# An antibody Fv against an acidic surface of a DUF7716 protein

The binder covers a largely acidic surface of a bacterial DUF7716 domain-containing protein. A helix bearing glutamate and aspartate runs through the site, flanked by strands and loops that mix further carboxylates with aromatic and aliphatic side chains.

Target sequence: MRKHQELSLEQIIEQVRVDKLVSDDFCIYGKEDGELRLNSLYWVSAYPDVVEDRDIYPTDVEEQDLQLVYYGEQLIDVLSVALEEKPEASHQDLVEALNYYQQHDSFIKFED

Starting Fv: VH: QVQLVQSGAEVKKPGASVKVSCKAFGYTFTKYPIHWVRQAPGQGLEWVGWIFPDVGATNYAQKFQGRVTMTRDTSISTAYMELSRLRSDDTAVYYCARYSYLDRALDIWGQGTMVTVSS VL: DIQMTQSPSSVSASVGDRVTIACRASESIDNRLNWYQQRPGKAPQLLIYAASKLFSGVPSRFSGSGSGTDFTLTINSLQPEDFATYYCQQSTFYLITFGGGTKLEIK

Co-folded model of the target and the binder:
């Protein structure tokens, strides 16, 4: 996934869903703590650096006053587990999986 | 303090099985993958596989497919690795280690469990 | 599968020396290379991640460099506690591969 751009969550999910070799070398950042939504926009940038026991956000993230939402590898893991359970999962199902993981530190289990 | 604490040394005969435990402290156990890495005496590090403790999803190195089983009990924050049909070249120290998404690396290691397979 | 080749397999050095250890990947891994230090009888410890980032608490005499296929760990001004075995490691979300290790011994 290319860094230094703004994408909707739907676009992020779709890129991960269709590209099995998608790079995990990115994070997504947003302005607020809250539920992720399909049509909300997120900034795609690099991983934070760690300097003297502090996480330092990339300059483009700090300039926009954004906060870490997901590490790229973590986001891909959550989506992959959800799609293994429910291969036909909708984009909304997948957003629910991402939100569930952040709220419960657990992967969602879809009801049949 | 974040740490992983492993079960004690084991001595086994060829053909037996061994089950090593790895208990997590000081962090949310279900949020991070646990990797297993072994080291035969005088040799390098060899990756065995990983488990995602939340759902129990696993991935094993090809060499261990069919002989290794990784499980966990989330109620006690403990991961397990079981190796069956042991042979003498399975003699090694077995480590568990936590994978950090921030570092994309194994940032916390258990102290290791020596498994000796001898007739 | 990605093969990781470390060189040298061992090196003898004195306190105060500068030591360089090499790691080569069989194909490009961008910056997804980590270095671990293992002291005798101890578990490995993360030293450097993302090729060049020092893990928390690691002294600044350690540095990492490289990208793609060729990577280097450098120790400036060796200290007694630096005599250990060093491993490089590549990681993707589904596969981890270690180098063969480099044993650093006191001369």
């Amino acid at each position: 996934m290319r860094k230094h751009q703004e994408l909707s969550l739907e676009q992020i999910i779709e890129q991960v869903r269709v590209d099995k070799l998608v790079s995990d070398d990115f994070c997504i950042y947003g302005k607020e703590d809250g539920e992720l939504r399909l049509n909300s926009l997120y900034w795609v940038s690099a991983y934070p650096d760690v300097v003297e026991d502090r996480d330092i956000y990339p300059t483009d993230v700090e300039e926009q006053d954004l906060q870490l939402v997901y590490y790229g590898e973590q986001l891909i893991d959550v989506l992959s587990v959800a799609l293994e359970e429910k291969p036909e999962a909708s984009h909304q199902d997948l957003v629910e999986a991402l939100n569930y993981y952040q709220q419960h530190d657990s992967f969602i289990k879809f009801e049949d | 303090q974040v740490q992983l604490v492993q079960s004690g040394a084991e001595v086994k005969k060829p053909g037996a099985s061994v089950k090593v435990s790895c208990k997590a402290f000081g962090y949310t156990f279900t949020k991070y993958p646990i990797h297993w890495v072994r080291q035969a005496p005088g040799q390098g590090l060899e990756w065995v596989g990983w488990i995602f403790p939340d759902v129990g999803a696993t991935n094993y190195a090809q060499k261990f497919q069919g002989r290794v089983t990784m499980t966990r009990d989330t109620s006690i924050s403990t991961a397990y690795m079981e190796l069956s049909r042991l042979r003498s070249d399975d003699t090694a120290v077995y480590y568990c280690a936590r994978y950090s998404y921030l570092d994309r690396a194994l940032d916390i290691w258990g102290q290791g469990t020596m498994v000796t397979v001898s007739s | 599968d990605i093969q990781m080749t470390q060189s040298p397999s061992s090196v003898s050095a004195s306190v105060g020396d500068r030591v360089t250890i090499a790691c080569r990947a069989s194909e490009s891994i961008d910056n997804r290379l980590n270095w671990y230090q293992q002291r005798p009888g101890k578990a490995p410890q993360l030293l450097i991640y993302a090729a060049s980032k020092l893990f928390s608490g690691v002294p600044s005499r350690f540095s990492g460099s490289g990208s793609g296929t060729d990577f280097t760990l450098t120790i400036n001004s060796l200290q007694p506690e630096d005599f250990a075995t060093y491993y490089c490691q590549q990681s993707t979300f589904y596969l981890i591969t270690f180098g063969g290790g480099t044993k650093l011994e006191i001369k």

All structures and outcomes described here are computed, and none has been tested experimentally. Numbering is sequential along each chain and follows no antibody scheme. Binder residues carry the prefix VH or VL, and unprefixed residues belong to the target. Each trial makes one change to the incumbent, the best design so far, and is compared with it.

## The CDR-H3 and VL side of the interface

Trial 1 makes the change VL N31S in CDR-L1, where the asparagine has no steady contact with the target. Predicted binding is essentially unchanged, and the starting design remains the incumbent. Serine makes no steady contact either, which probably explains the tolerance.

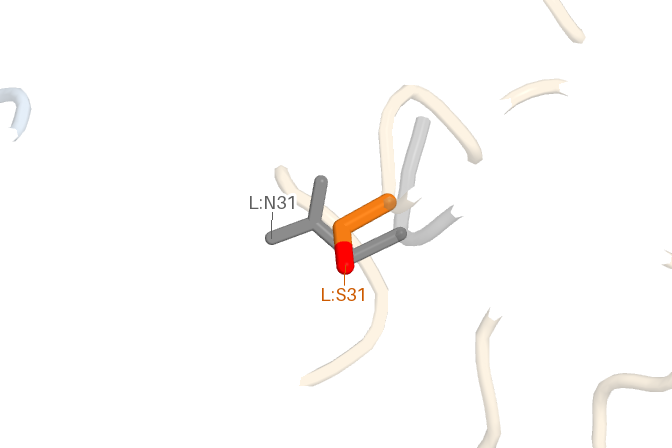
VL N31S has no target residue near enough to draw; close-ups show old side chains in gray, new ones in orange and target residues in blue. Dashes in these pictures mark polar contacts in a single prediction; the discussion ignores those that don't recur across predictions.

Trial 2, VL's partner chain now being altered, is VH R104G, removing a CDR-H3 arginine that forms salt bridges with Asp24 and Asp25 and rests against Tyr47. Predicted affinity falls. The variant cannot be placed reliably on the target, but lost charge pairing and a more flexible loop are plausible causes.

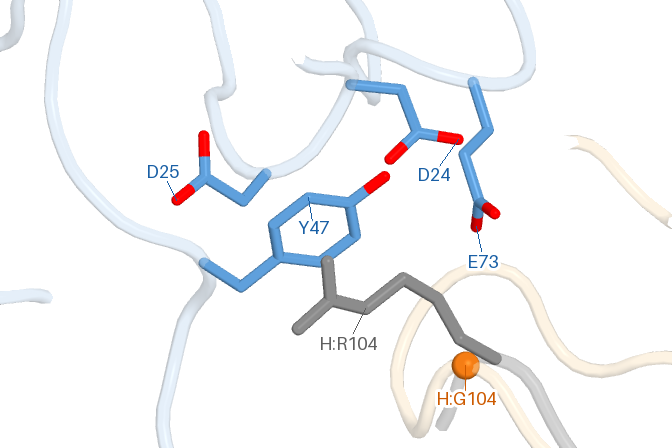
VH R104G is shown with target Asp24, Asp25, Tyr47 and Glu73.

In trial 3, VL K53I replaces a CDR-L2 lysine that pairs with Asp49. The variant is expected to be a weaker binder. Its bound position is uncertain, although isoleucine's inability to complement a carboxylate suggests a reason.

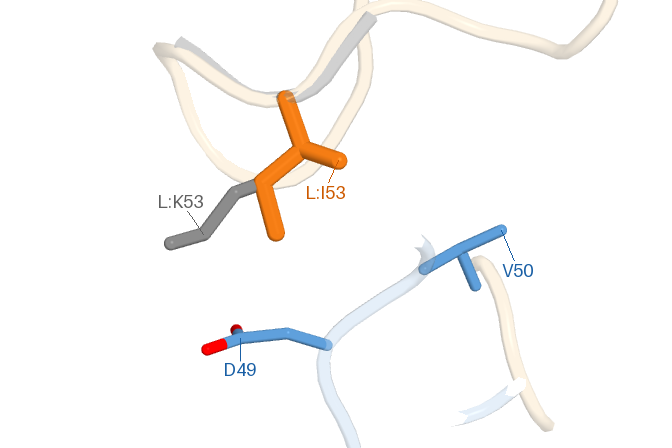
VL K53I is shown beside target Asp49 and Val50.

Trial 4 introduces VH L102I in CDR-H3, where leucine lies against Pro48, Val50 and Tyr71. The design ranks about level with the incumbent and is not kept. Isoleucine retains Val50 and Tyr71 but not Pro48, so this hydrophobic patch appears to accept either shape.

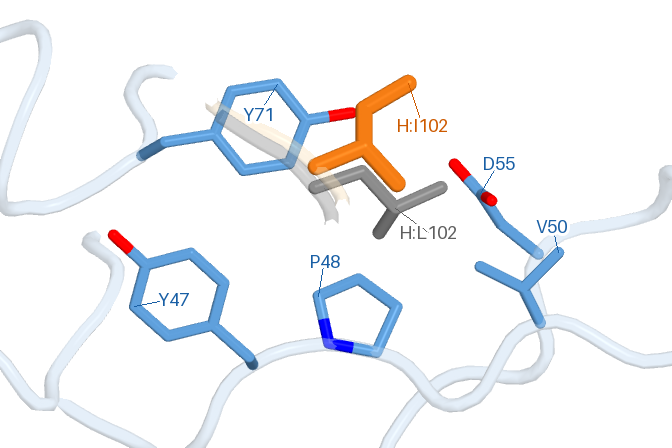
VH L102I is shown among target Tyr47, Pro48, Val50, Asp55 and Tyr71.

Trial 5, VH Y99T, shortens a CDR-H3 residue that both contacts and hydrogen-bonds to Glu73. Predicted binding is reduced, and the starting design stays in place. No dependable arrangement of the complex emerges; threonine has a hydroxyl but is probably too short to deliver it to Glu73.

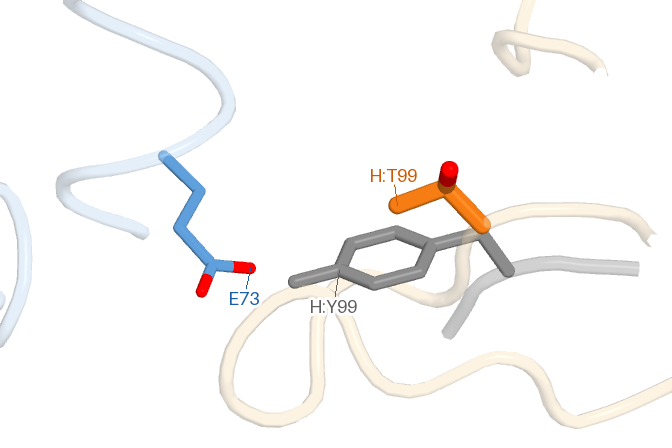
VH Y99T is shown with target Glu73.

## The Glu73 helix and its flanking patches

Trial 6 makes VL Y94H in CDR-L3, where the tyrosine has no consistent target contact. Predicted affinity rises sharply, and the variant becomes the incumbent. Histidine sits against Glu73 and hydrogen-bonds to Asp77. Its smaller ring likely places a donor where the acidic helix can use it.

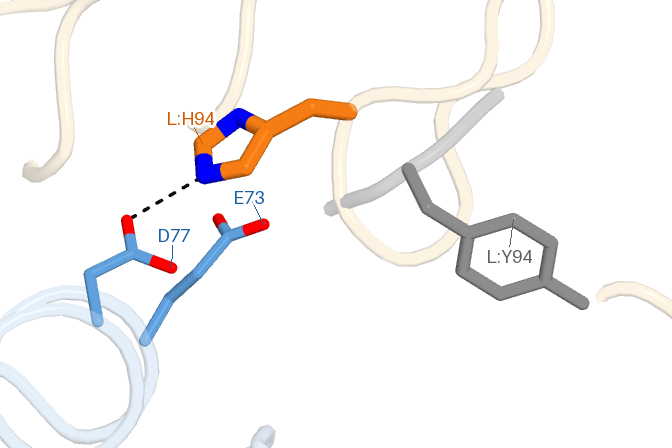
VL Y94H is shown with target Glu73 and Asp77.

In trial 7, VH D103L replaces a CDR-H3 aspartate that lacks a steady partner on the target. The variant is predicted to bind more tightly, and the change is carried forward. Leucine only grazes Val50, and VH Arg104 loses its salt bridge to Asp24 in this model, so the contacts hardly explain the gain. Removing a negative charge near an acidic surface may be what matters.

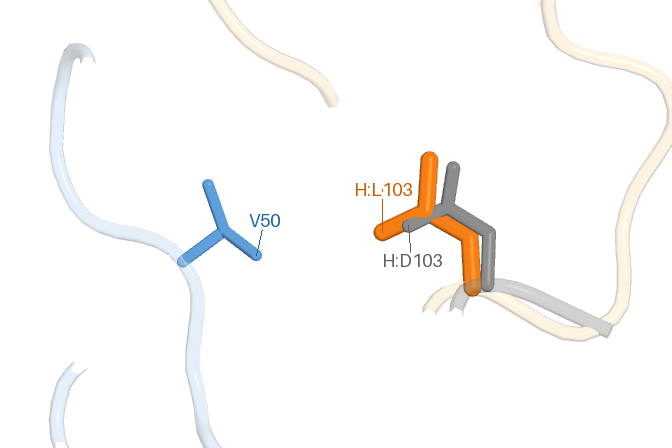
VH D103L is shown near target Val50.

Trial 8, VH D54S, alters a CDR-H2 aspartate that touches Ser106 and Phe107 and hydrogen-bonds to the Phe107 backbone. Predicted binding is improved, and this change also joins the incumbent. Serine preserves those interactions, while VH Thr30 gains a hydrogen bond to Ser106. A small neutral residue may do the same job without repelling nearby Asp105.

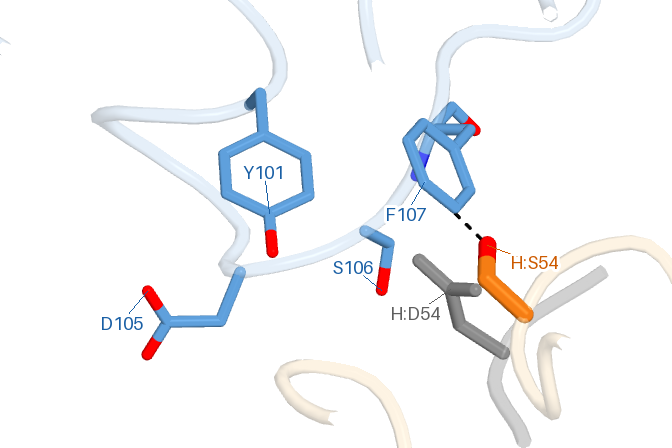
VH D54S is shown with target Tyr101, Asp105, Ser106 and Phe107.

Trial 9 introduces VL R32G in CDR-L1, where the incumbent's arginine forms salt bridges with Asp24 and Glu73. The design ranks far lower and is set aside. Glycine makes no steady contact. VH Arg104 picks up contact with Asp24 and a salt bridge to Glu73, but VH Ser54 loses its hold on Phe107 and VH Thr30 its bond to Ser106. The VL arginine may therefore help seat the whole Fv as well as offset charge.

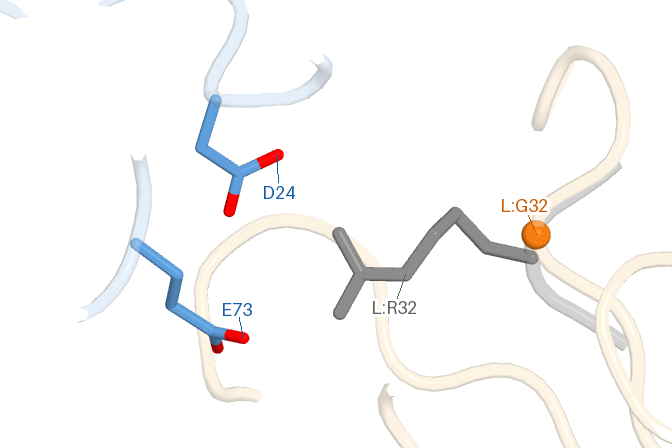
VL R32G is shown with target Asp24 and Glu73.

## The surface from Tyr71 to Phe107

In trial 10, VH F52W enlarges a CDR-H2 ring that lies against Asp77, Val81 and Phe107. The variant is predicted to bind more weakly. Tryptophan touches the same residues, but VH Thr28 leaves Asp105, and the hydrogen bonds from VH Thr30 to Ser106 and VH Ser54 to Phe107 disappear. The extra bulk probably displaces the neighbouring loops.

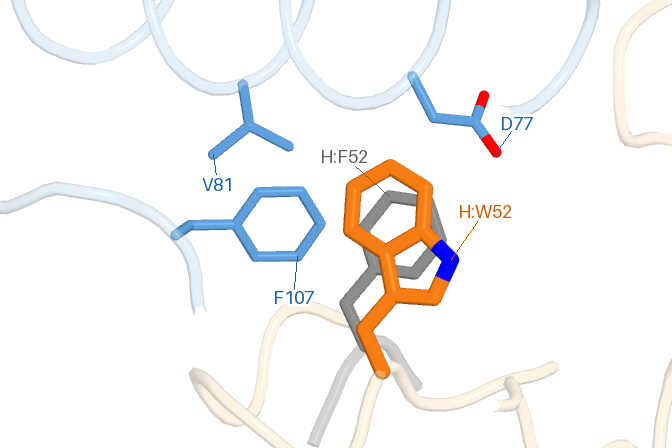
VH F52W is shown with target Asp77, Val81 and Phe107.

Trial 11, VH Y101F, removes the hydroxyl from a CDR-H3 tyrosine that contacts Tyr71, Glu73, Gln74 and Asp77 and hydrogen-bonds to Asp77. Predicted affinity falls steeply. Phenylalanine keeps the other partners but loses Asp77. VH Thr28 and VH Thr30 also lose interactions with the Asp105 loop, where VH Ser54 and VH Val55 form new ones. The hydroxyl appears to anchor the Fv on the helix.

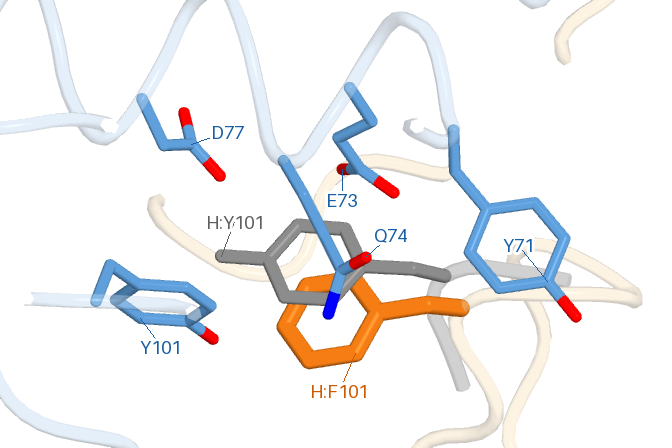
VH Y101F is shown with target Tyr71, Glu73, Gln74 and Asp77.

Trial 12 exchanges the same tyrosine, with its ring contacts and bond to Asp77, for a branched aliphatic residue through VH Y101I. The variant is expected to be a much weaker binder. Its placement is unresolved, and the absence of both ring and hydroxyl is the likely cause of the decline.

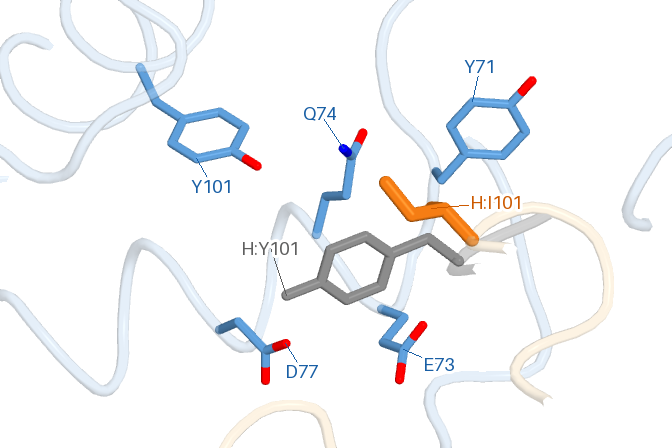
VH Y101I is shown beside target Tyr71, Glu73, Gln74 and Asp77.

Trial 13 makes VH V55I in CDR-H2, where valine meets Val81 and Phe107. Predicted binding is about the same, so the incumbent keeps valine. Isoleucine reaches the same partners, and its extra carbon seems to add little.

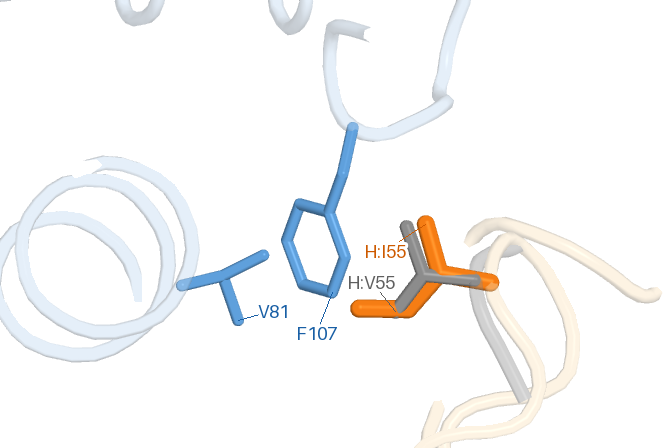
VH V55I is shown with target Val81 and Phe107.

## The Asp53 loop and the Gln74 region

In trial 14, VL S56K replaces a CDR-L2 serine that hydrogen-bonds to Asp53. Predicted affinity holds roughly steady, and the change is not adopted. Lysine only brushes Asp53, suggesting that added positive charge brings little here without a well-formed salt bridge.

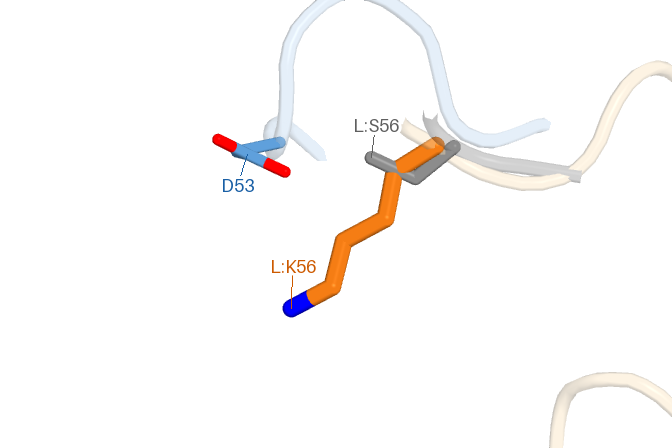
VL S56K is shown near target Asp53.

Trial 15, VH Y101L, returns to the tyrosine that spans Tyr71, Glu73, Gln74 and Asp77. Predicted binding is greatly reduced. The complex has no trustworthy geometry, but the result fits the view that hydrophobic bulk cannot replace the bond to Asp77.

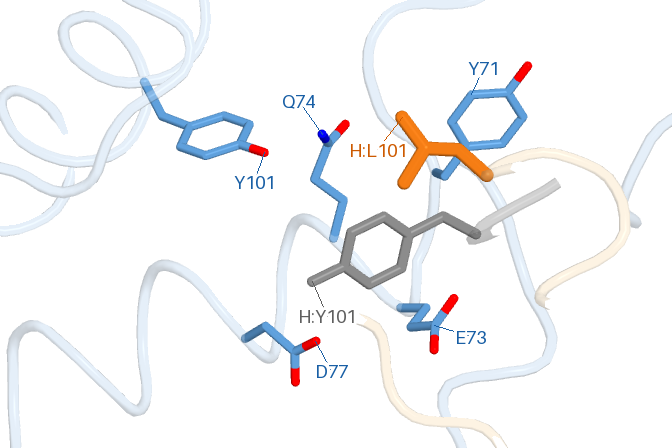
VH Y101L is shown among target Tyr71, Glu73, Gln74 and Asp77.

Trial 16, VH Y101A, trims that same helix-contacting side chain to a methyl group. The design ranks far below the incumbent. Alanine touches only Gln74, and although VH Val55 gains contact with Ser106, VH Thr28 and VH Thr30 again lose interactions with the Asp105 loop. As with phenylalanine, the disturbance seems to spread beyond the changed position.

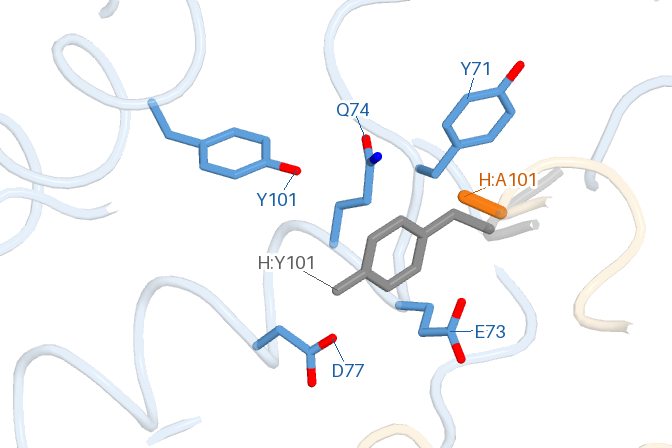
VH Y101A is shown with target Tyr71, Glu73, Gln74 and Asp77.

## The interface as a whole

The highest-ranked design carries VL Y94H, VH D103L and VH D54S, and is predicted to bind far more tightly than the start. Its interface is modelled with confidence, and VH Arg104 pairs there with both Asp24 and Asp25.

Final Fv: VH: QVQLVQSGAEVKKPGASVKVSCKAFGYTFTKYPIHWVRQAPGQGLEWVGWIFPSVGATNYAQKFQGRVTMTRDTSISTAYMELSRLRSDDTAVYYCARYSYLLRALDIWGQGTMVTVSS VL: DIQMTQSPSSVSASVGDRVTIACRASESIDNRLNWYQQRPGKAPQLLIYAASKLFSGVPSRFSGSGSGTDFTLTINSLQPEDFATYYCQQSTFHLITFGGGTKLEIK

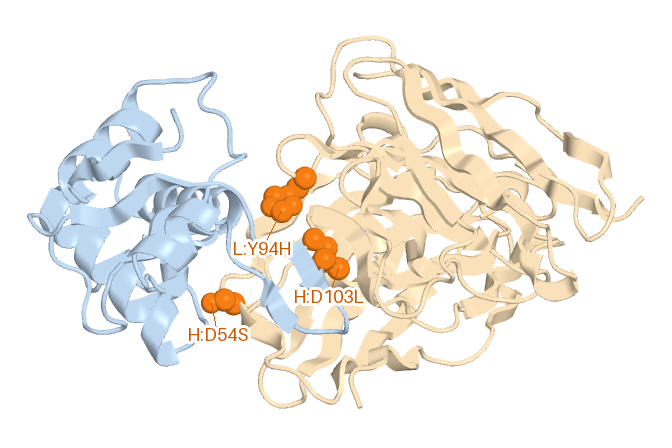
The final complex shows the target in pale blue, the binder in pale orange and side chains differing from the start as orange spheres.

The predictions favor well-placed hydrogen-bond donors along the acidic helix: VH Tyr101 and VL His94 for Asp77, and VH Tyr99 for Glu73. They also favor positive side chains that reach specific carboxylates, with VL Arg32 at Asp24 and Glu73, VH Arg104 at Asp24 and Asp25, and VL Lys53 at Asp49. The hydrophobic patches suit phenylalanine at VH 52, valine or isoleucine at VH 55, and leucine or isoleucine at VH 102. VL 31 and VL 56 tolerate the one alternative tried at each, while the CDR-H1 residues facing Asp105 remain untested.

Aspartate is best avoided at VH 54 and VH 103, where serine and leucine respectively rank higher. The predictions likewise argue against removing the paired positive charges, shortening VH Tyr99, enlarging VH Phe52 or replacing VH Tyr101, even with phenylalanine.